The target was the cell division protein ZapA from Brachyspira, possibly a single domain of it, and the binder was a nanobody. The site lay mainly on β-strands near the target's N-terminus. All structures and changes in binding described here came from computation, and none was measured.

Target sequence: MDDITIVEVNIYGRMLSIKSPESNAEYLKEVAEFVNESMNDIAEHYGPNYPRDTIAILACLNIADLLKREIANNKAGKDTLLALKESIASRSNELIRLIDETKETKESKEANKEN

Starting nanobody: QVQLVESGGGLVQAGGSLRLSCAVSGRTDSDDYLGWFRQAPGKEREFVATIRVGSGSTLYADSVKGRFTISRDTAKNMVFLQMNSLKIEDTALYYCAVLPPDIIADLNDYRSYVYWGQGTQVTVSS

Computed backbone of the complex, before any changes:
Amino acid sequence: MDDITIVEVNIYGRMLSIKSPESNAEYLKEVAEFVNESMNDIAEHYGPNYPRDTIAILACLNIADLLKREIANNKAGKDTLLALKESIASRSNELIRLIDETKETKESKEANKEN
Amino acid sequence: QVQLVESGGGLVQAGGSLRLSCAVSGRTDSDDYLGWFRQAPGKEREFVATIRVGSGSTLYADSVKGRFTISRDTAKNMVFLQMNSLKIEDTALYYCAVLPPDIIADLNDYRSYVYWGQGTQVTVSS
């Protein structure tokens, strides 16, 4: 979907017109509402008399903190999954070895019995 | 070139009504916004309301919601501001303005608007 549409949002009292691909329009509204909520939360903590630009900077810091934590969590999860994959592969190879050894012992035993 | 001429201002008692008109000459696009701003002496221009030409979508300042209504007549290339339940605080010089938006435009910031009329005075008395 490449068509461009206009999304109108209200972020902490700022009314913005944003040109966006139509396929991203609903997502953009969700992102704008998240920013709006973040700024309002800060206004509750520090008082509504804080300058708007200061509230915006603090919202950016909070959002950046959330982002960096999610990136770190995703890396840790990928590292854990890789370690688990390697463990499963190692255990699978050991089981194959044990099956092959049992098979050889059984075949040798049967060959000796006939002779 | 876009030119804007406001009319309909005057003296009205608190609680009364006025209707402002803005004649727009020149070409506007469906994505353009037609806005009303006001300026009291010693203050910056304050956003009142805006309407998108194509969609008719409207946005209002919190201070005027429920009392003011913006509308447009695309055939006559006019924008209107119906002002009801007027308060002394509504006293100001009212301007009509046009915003042809870029990728992002701040609709309630007067510095985003490119073409301006000369203004029409609204005075609300007690």

Residues are numbered sequentially along each chain, without an antibody numbering scheme. In the starting model, the nanobody's CDR3 loop paired backbone to backbone with target Met15, Ser17 and Lys19, while CDR1 and CDR2 reached target Ile6 and Glu8. Each step edited the current lead, initially the starting nanobody.

## Step 1: Y33L

Judged against the current lead, Y33L conferred diminished predicted binding. Binder Tyr33, in CDR1, had packed against target Glu8 and Ser17 and hydrogen-bonded to both. The variant could not be placed reliably, but leucine lacks both the ring and the hydroxyl, a likely reason for the decline.

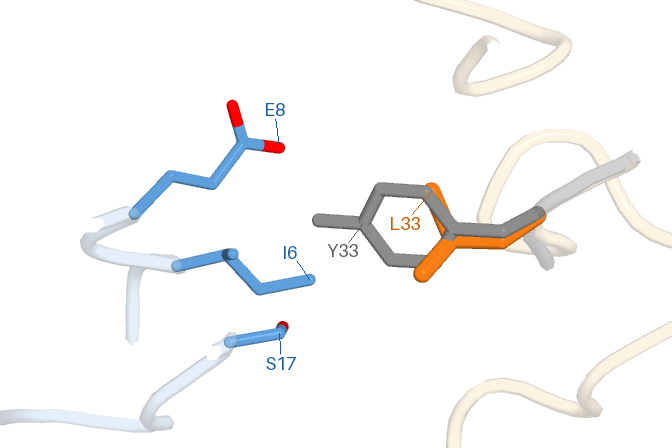
Y33L laid onto the earlier pose near target Ile6, Glu8 and Ser17, with the old side chain gray, the new one orange and target residues blue. Here and below, any dashes link polar atoms that lie close in one sampled model; some don't hold up in repeat predictions, and the text doesn't count them.

## Step 2: Y33I + I103L

The Y33I + I103L variant was predicted to bind worse, and its position on the target was uncertain. Isoleucine, like leucine, could not supply the side-chain hydrogen bonds of binder Tyr33. Binder Ile103 had bonded to target Lys19 through its backbone, and the effect of replacing it could not be separated.

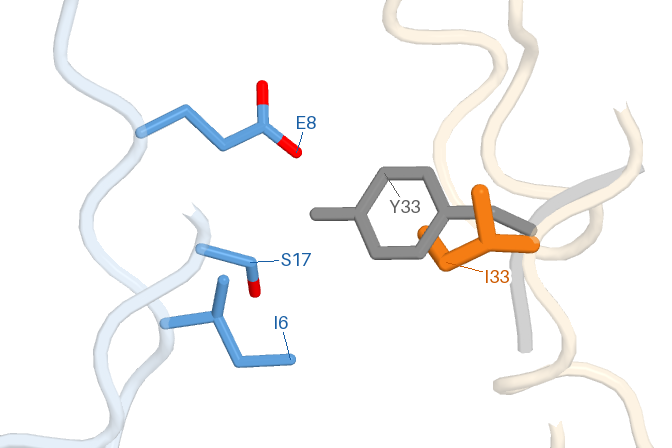
Y33I laid onto the earlier pose near target Ile6, Glu8 and Ser17.

## Step 3: I104D + D106N

For I104D + D106N, the prediction was impaired binding, with no dependable pose. In CDR3, Ile104 had rested against target Ile18, and Asp106 had formed a salt bridge with target Arg14. The edits put a charge at a hydrophobic contact and removed one from an ion pair; either could have been costly.

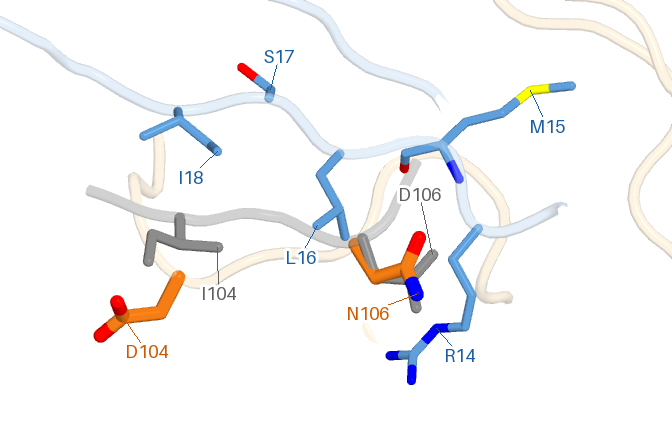
D106N and I104D laid onto the earlier pose beside target Arg14 through Ile18.

## Step 4: I103L + N108V

Relative to the current lead, I103L + N108V weakened predicted binding and left the pose unresolved. Binder Asn108 had hydrogen-bonded to the backbone of target Gly13 and Met15. Valine has no polar side-chain group for such bonds, although the edit at 103 may also have contributed.

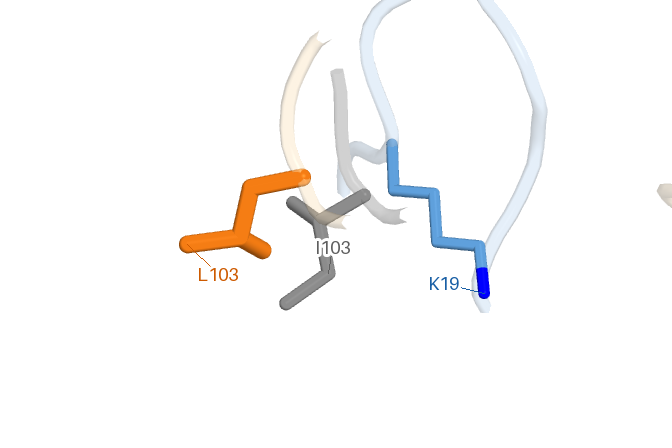
I103L near target Lys19.

## Step 5: I103E

The I103E variant was predicted to bind far better and became the current lead. Binder Glu103 made the same backbone hydrogen bond with target Lys19 as isoleucine had, so the contacts did not explain the gain. An acidic side chain might suit the neighborhood of a lysine, but no salt bridge appeared.

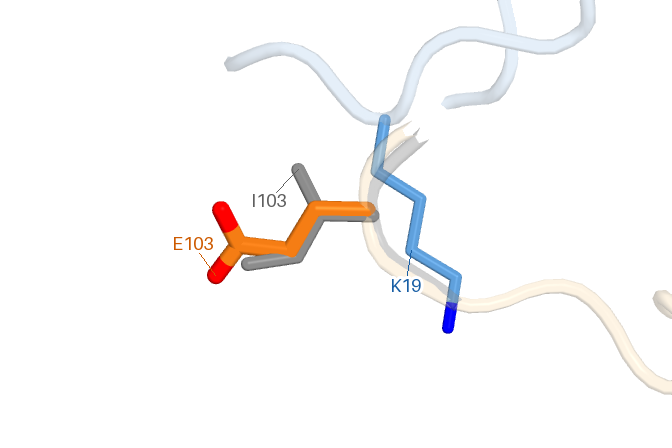
I103E near target Lys19.

## Step 6: R52W + P101L

The computed result of R52W + P101L was poorer binding. In CDR2, Trp52 still touched target Ile6 but lost arginine's salt bridge with target Glu8. In CDR3, Leu101 kept proline's backbone bond to target Lys19 and added packing against Ile6, Ser17 and Lys19. Binder Asp31 gained a salt bridge with Lys19, while some contacts with target Met15 and Leu16 disappeared. The losses apparently outweighed the gains, and neither edit was kept.

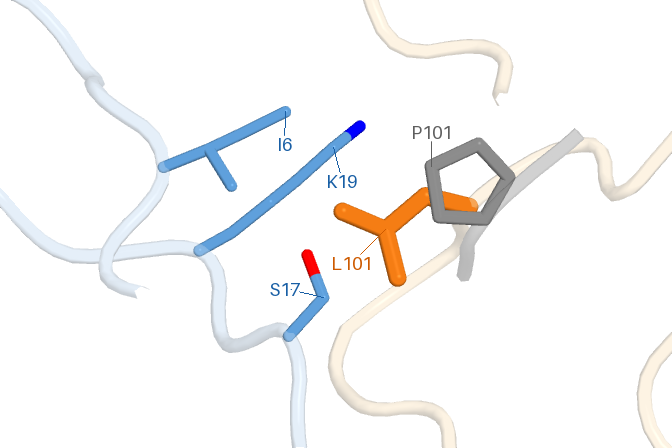
P101L near target Ile6, Ser17 and Lys19.

## Step 7: D106W

Compared with the current lead, D106W reduced predicted binding. Binder Trp106 lay against target Arg14 and Leu16, giving up aspartate's salt bridge, and binder Asp109 paired with Arg14 instead. Binder Tyr33 also lost its hydrogen bond to target Ser17. In this background, the added packing seemingly did not cover the cost.

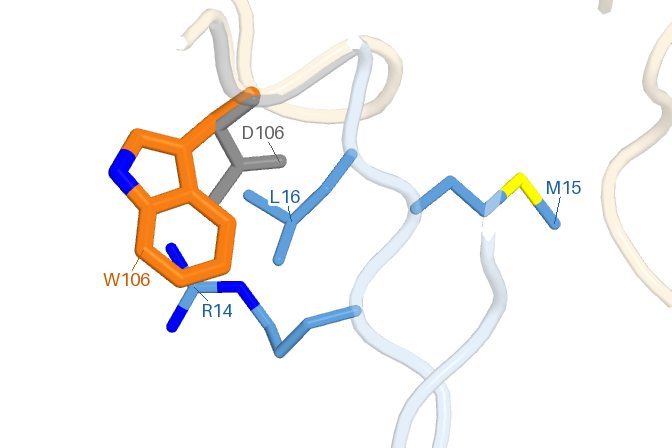
D106W near target Arg14, Met15 and Leu16.

## Step 8: D31P + Y33G + A105D

The D31P + Y33G + A105D variant was predicted to bind far worse and had no credible pose. Binder Asp31 had touched target Ile6, Tyr33 had engaged Glu8 and Ser17, and Ala105 had paired with the Ser17 backbone. Stripping away the tyrosine side chain, constraining CDR1 with proline and adding a charge to the paired strand were all plausible causes.

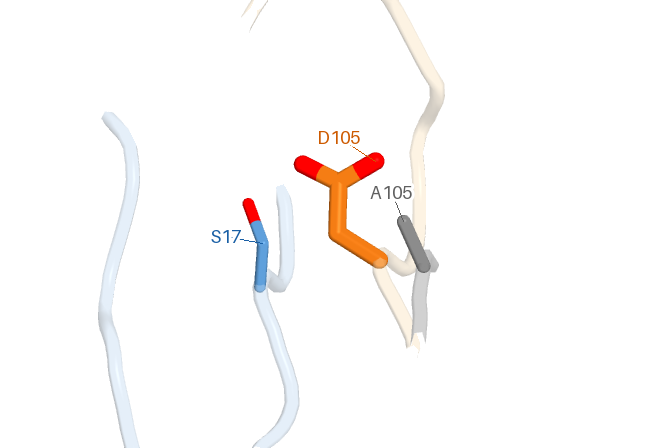
A105D laid onto the earlier pose near target Ser17.

## Step 9: S57D + D102N + E103D

For S57D + D102N + E103D, the model indicated weaker binding. In CDR2, Ser57 had hydrogen-bonded to target Glu8, whereas Asp57 put a like charge beside it, probably causing repulsion. Binder residue 102 still only grazed target Lys19, and Asp103 kept the backbone bond to it.

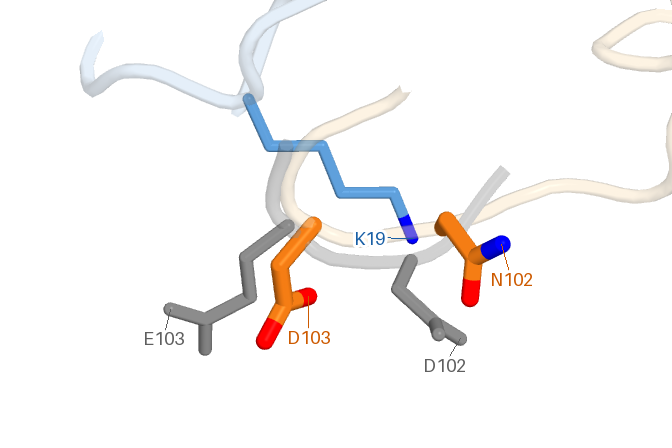
E103D and D102N near target Lys19.

## Step 10: I104G

Against the current lead, I104G sharply diminished predicted binding. Binder residue 104 no longer packed against target Ile18 and instead made a backbone bond with Ser17. The pose moved, and binder Glu103 lost its bond to target Lys19. The isoleucine side chain had probably helped hold CDR3 in register, which a flexible glycine could not do.

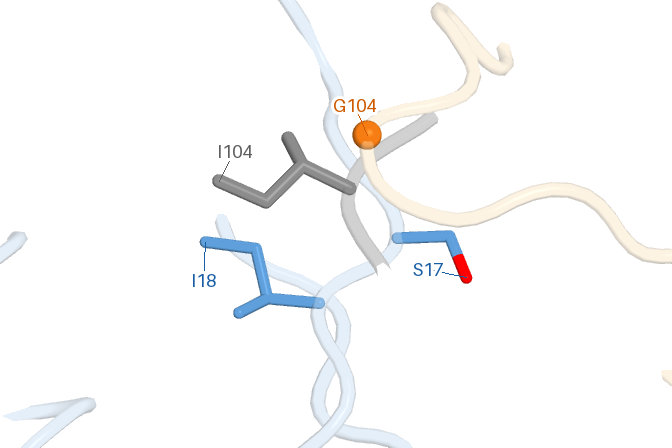
I104G near target Ser17 and Ile18.

## Step 11: Y33T

The Y33T variant was expected to bind far worse. Binder Thr33 made no lasting contact with the target, and packing was also lost between binder Phe47 and target Met15, and between binder Leu107 and target Leu16. A hydroxyl on a short side chain was evidently insufficient. Together with Y33L, this suggested that tyrosine's reach and polar tip both mattered.

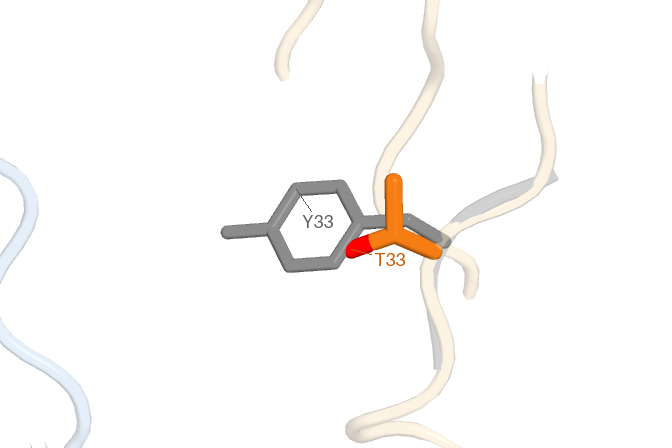
Y33T with the earlier binder laid onto the new pose, where no target residue is close enough to be drawn.

## Step 12: V53W + D106W + N108Q

The prediction for V53W + D106W + N108Q was improved binding, and all three edits entered the current lead. Binder Trp106 exchanged aspartate's salt bridge for packing across target Ile11, Arg14, Met15 and Leu16, while binder Asp109 again paired with Arg14. Gln108 kept the bond to the target Met15 backbone, lost that to Gly13 and added packing against Arg14. Residue 53, in CDR2, had no persistent target contact before or after.

Elsewhere, binder Ile104 gained contact with target Leu16, while the Ser57 bond to target Glu8 and some packing by binder Phe47 and Leu107 were lost. Since D106W alone had been unfavorable, the gain seemed to depend on one or both accompanying edits.

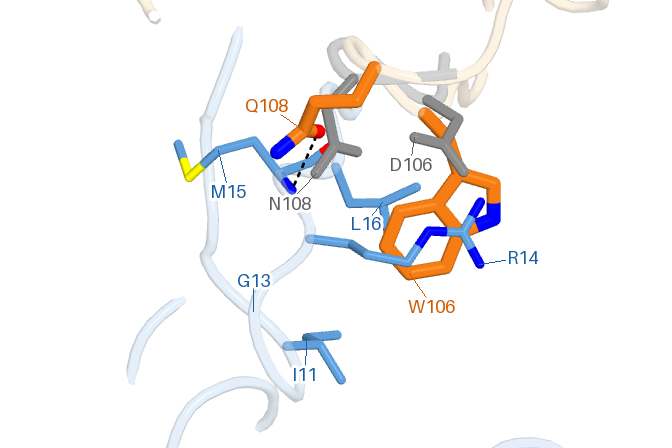
D106W and N108Q near target Ile11, Gly13, Arg14, Met15 and Leu16.

## Step 13: E103I + W106D + Q108N

Judged against the current lead, E103I + W106D + Q108N greatly diminished predicted binding. These reversions restored the starting CDR3 and its polar contacts with target Gly13 and Arg14, but gave up the broad tryptophan packing and the Asp109 salt bridge. Losing binder Glu103 probably contributed, given step 5. Trp53 remained and could not sustain the improvement by itself.

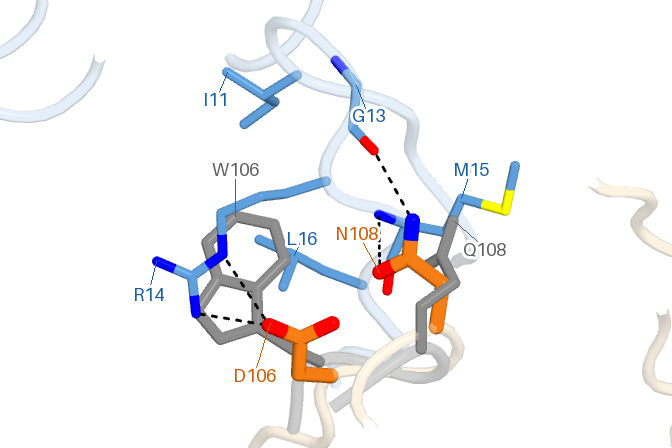
W106D and Q108N near target Ile11, Gly13, Arg14, Met15 and Leu16.

## Step 14: D102L + E103D

The D102L + E103D variant was predicted to bind less well. Binder residue 102 remained at the fringe of target Lys19, and Asp103 preserved the backbone bond, so the contacts offered no explanation. Both variants carrying Asp103 had declined, but both had also lost Asp102, leaving the cause open.

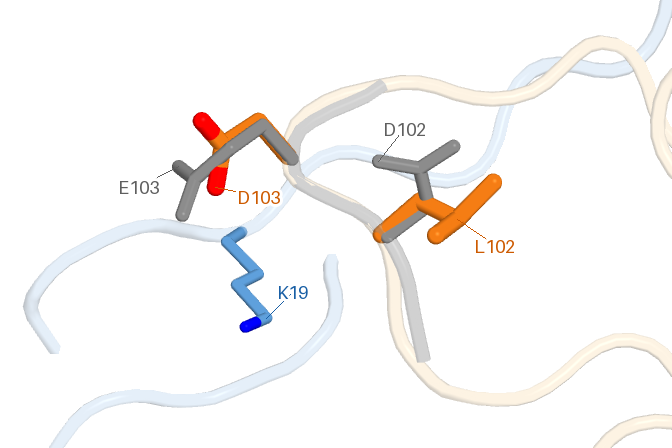
E103D and D102L near target Lys19.

## Step 15: E103L + W106F

For E103L + W106F, a large loss of binding was computed, and no pose could be trusted. Leucine removed the acidic group of binder Glu103 near target Lys19, while phenylalanine offered less surface than tryptophan to the patch around target Arg14 and Leu16. Their separate effects were unknown.

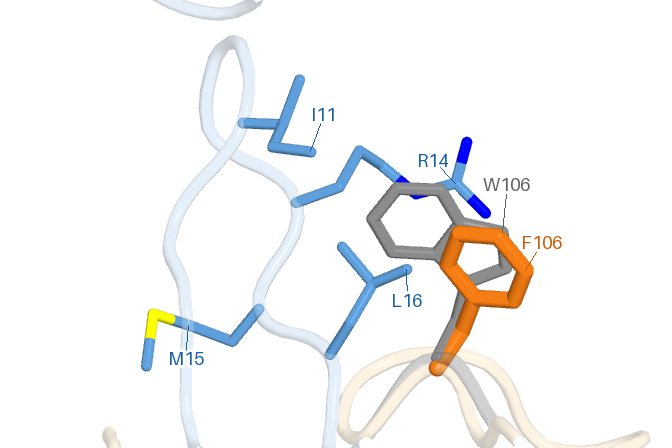
W106F near target Ile11, Arg14, Met15 and Leu16.

## Step 16: A105L + D109Y

Relative to the current lead, A105L + D109Y markedly lowered predicted binding and left the pose in doubt. A bulky leucine may have crowded the backbone pairing between binder residue 105 and target Ser17. Tyrosine, being uncharged, could not replace the salt bridge from binder Asp109 to target Arg14.

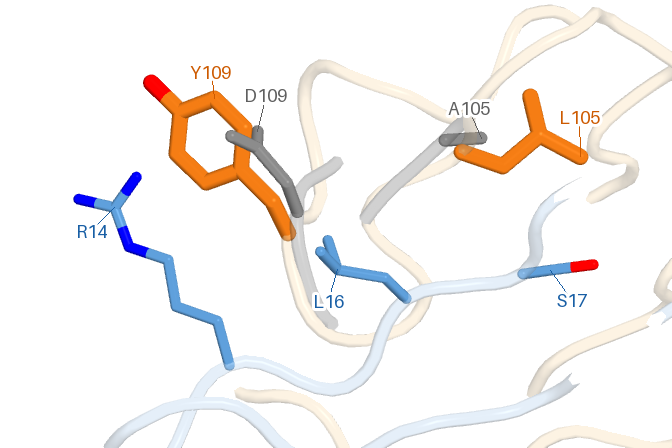
A105L and D109Y near target Arg14, Leu16 and Ser17.

## Step 17: T28I + P101L

The T28I + P101L variant was predicted to bind better and became the current lead. Binder Pro101 had only brushed target Lys19, whereas Leu101 packed against Ile6, Ser17 and Lys19 and made a backbone bond to Lys19. Binder Asp31 gained packing and a salt bridge with Lys19, although Tyr33 stopped packing against target Glu8.

Residue 28, in CDR1, made no stable target contact in either form, so Leu101 was the likelier contributor, though it was never tested alone. Its similar contacts in step 6 suggested that R52W had been the liability there.

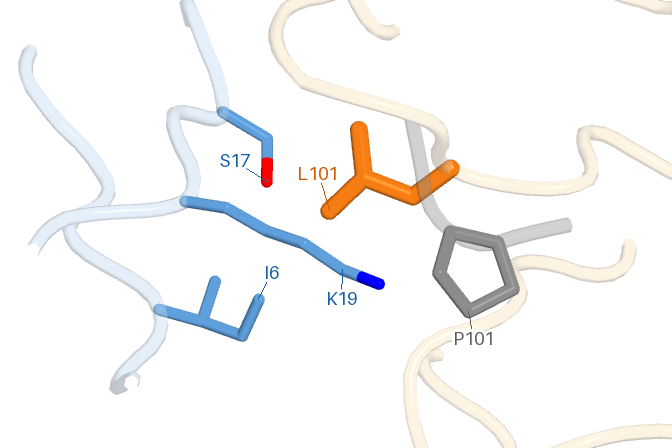
P101L near target Ile6, Ser17 and Lys19.

## Step 18: L101F + E103T + W106V

The model gave L101F + E103T + W106V much weaker binding and no reliable pose. In the binder, Phe101 may have been too bulky beside target Ile6 and Lys19, Thr103 lacked glutamate's charge, and Val106 was probably too small to span target Arg14 through Leu16. No single edit could be blamed.

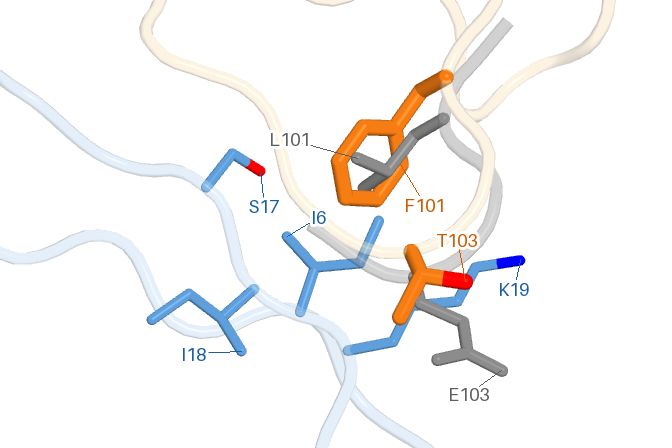
L101F and E103T near target Ile6, Ser17, Ile18 and Lys19.

## Final design

The best design came from step 17 and carried T28I + V53W + P101L + I103E + D106W + N108Q. It was predicted to bind far better than the starting nanobody, with moderate confidence in the modelled interface.

Final sequence: QVQLVESGGGLVQAGGSLRLSCAVSGRIDSDDYLGWFRQAPGKEREFVATIRWGSGSTLYADSVKGRFTISRDTAKNMVFLQMNSLKIEDTALYYCAVLPLDEIAWLQDYRSYVYWGQGTQVTVSS

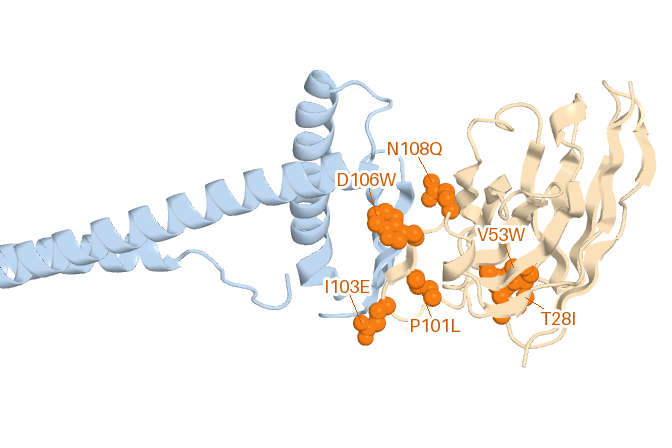
The final complex, with the target pale blue, the binder pale orange and side chains that differ from the start as orange spheres.

## What the predictions favored

The predictions favored a CDR3 paired along the target strand, with binder residues 103, 105 and 107 bonded to the backbones of target Lys19, Ser17 and Met15. Glutamate was preferred at binder position 103, the only edit that helped on its own. Position 104 suited a hydrophobic side chain against target Leu16 and Ile18, and small Ala105 was retained, although its replacements were tested only in combinations.

Around this strand, the favored binder residues were Tyr33, hydrogen-bonded to target Glu8 and Ser17; Leu101, against Ile6, Ser17 and Lys19; and Leu59 and Leu107, against Met15. Trp106 covered target Arg14 through Leu16, but was favored only in company with Gln108 and Trp53. Binder Asp31 and Asp109 complemented target Lys19 and Arg14, and binder Arg52 rested against target Ile6.

The predictions argued most clearly against smaller side chains at binder position 33 and glycine at 104. Combined edits also cautioned against an acid beside target Glu8, tryptophan at binder position 52, bulk or charge at 105, a nonpolar residue at 108, and removal of the charge that paired with target Arg14.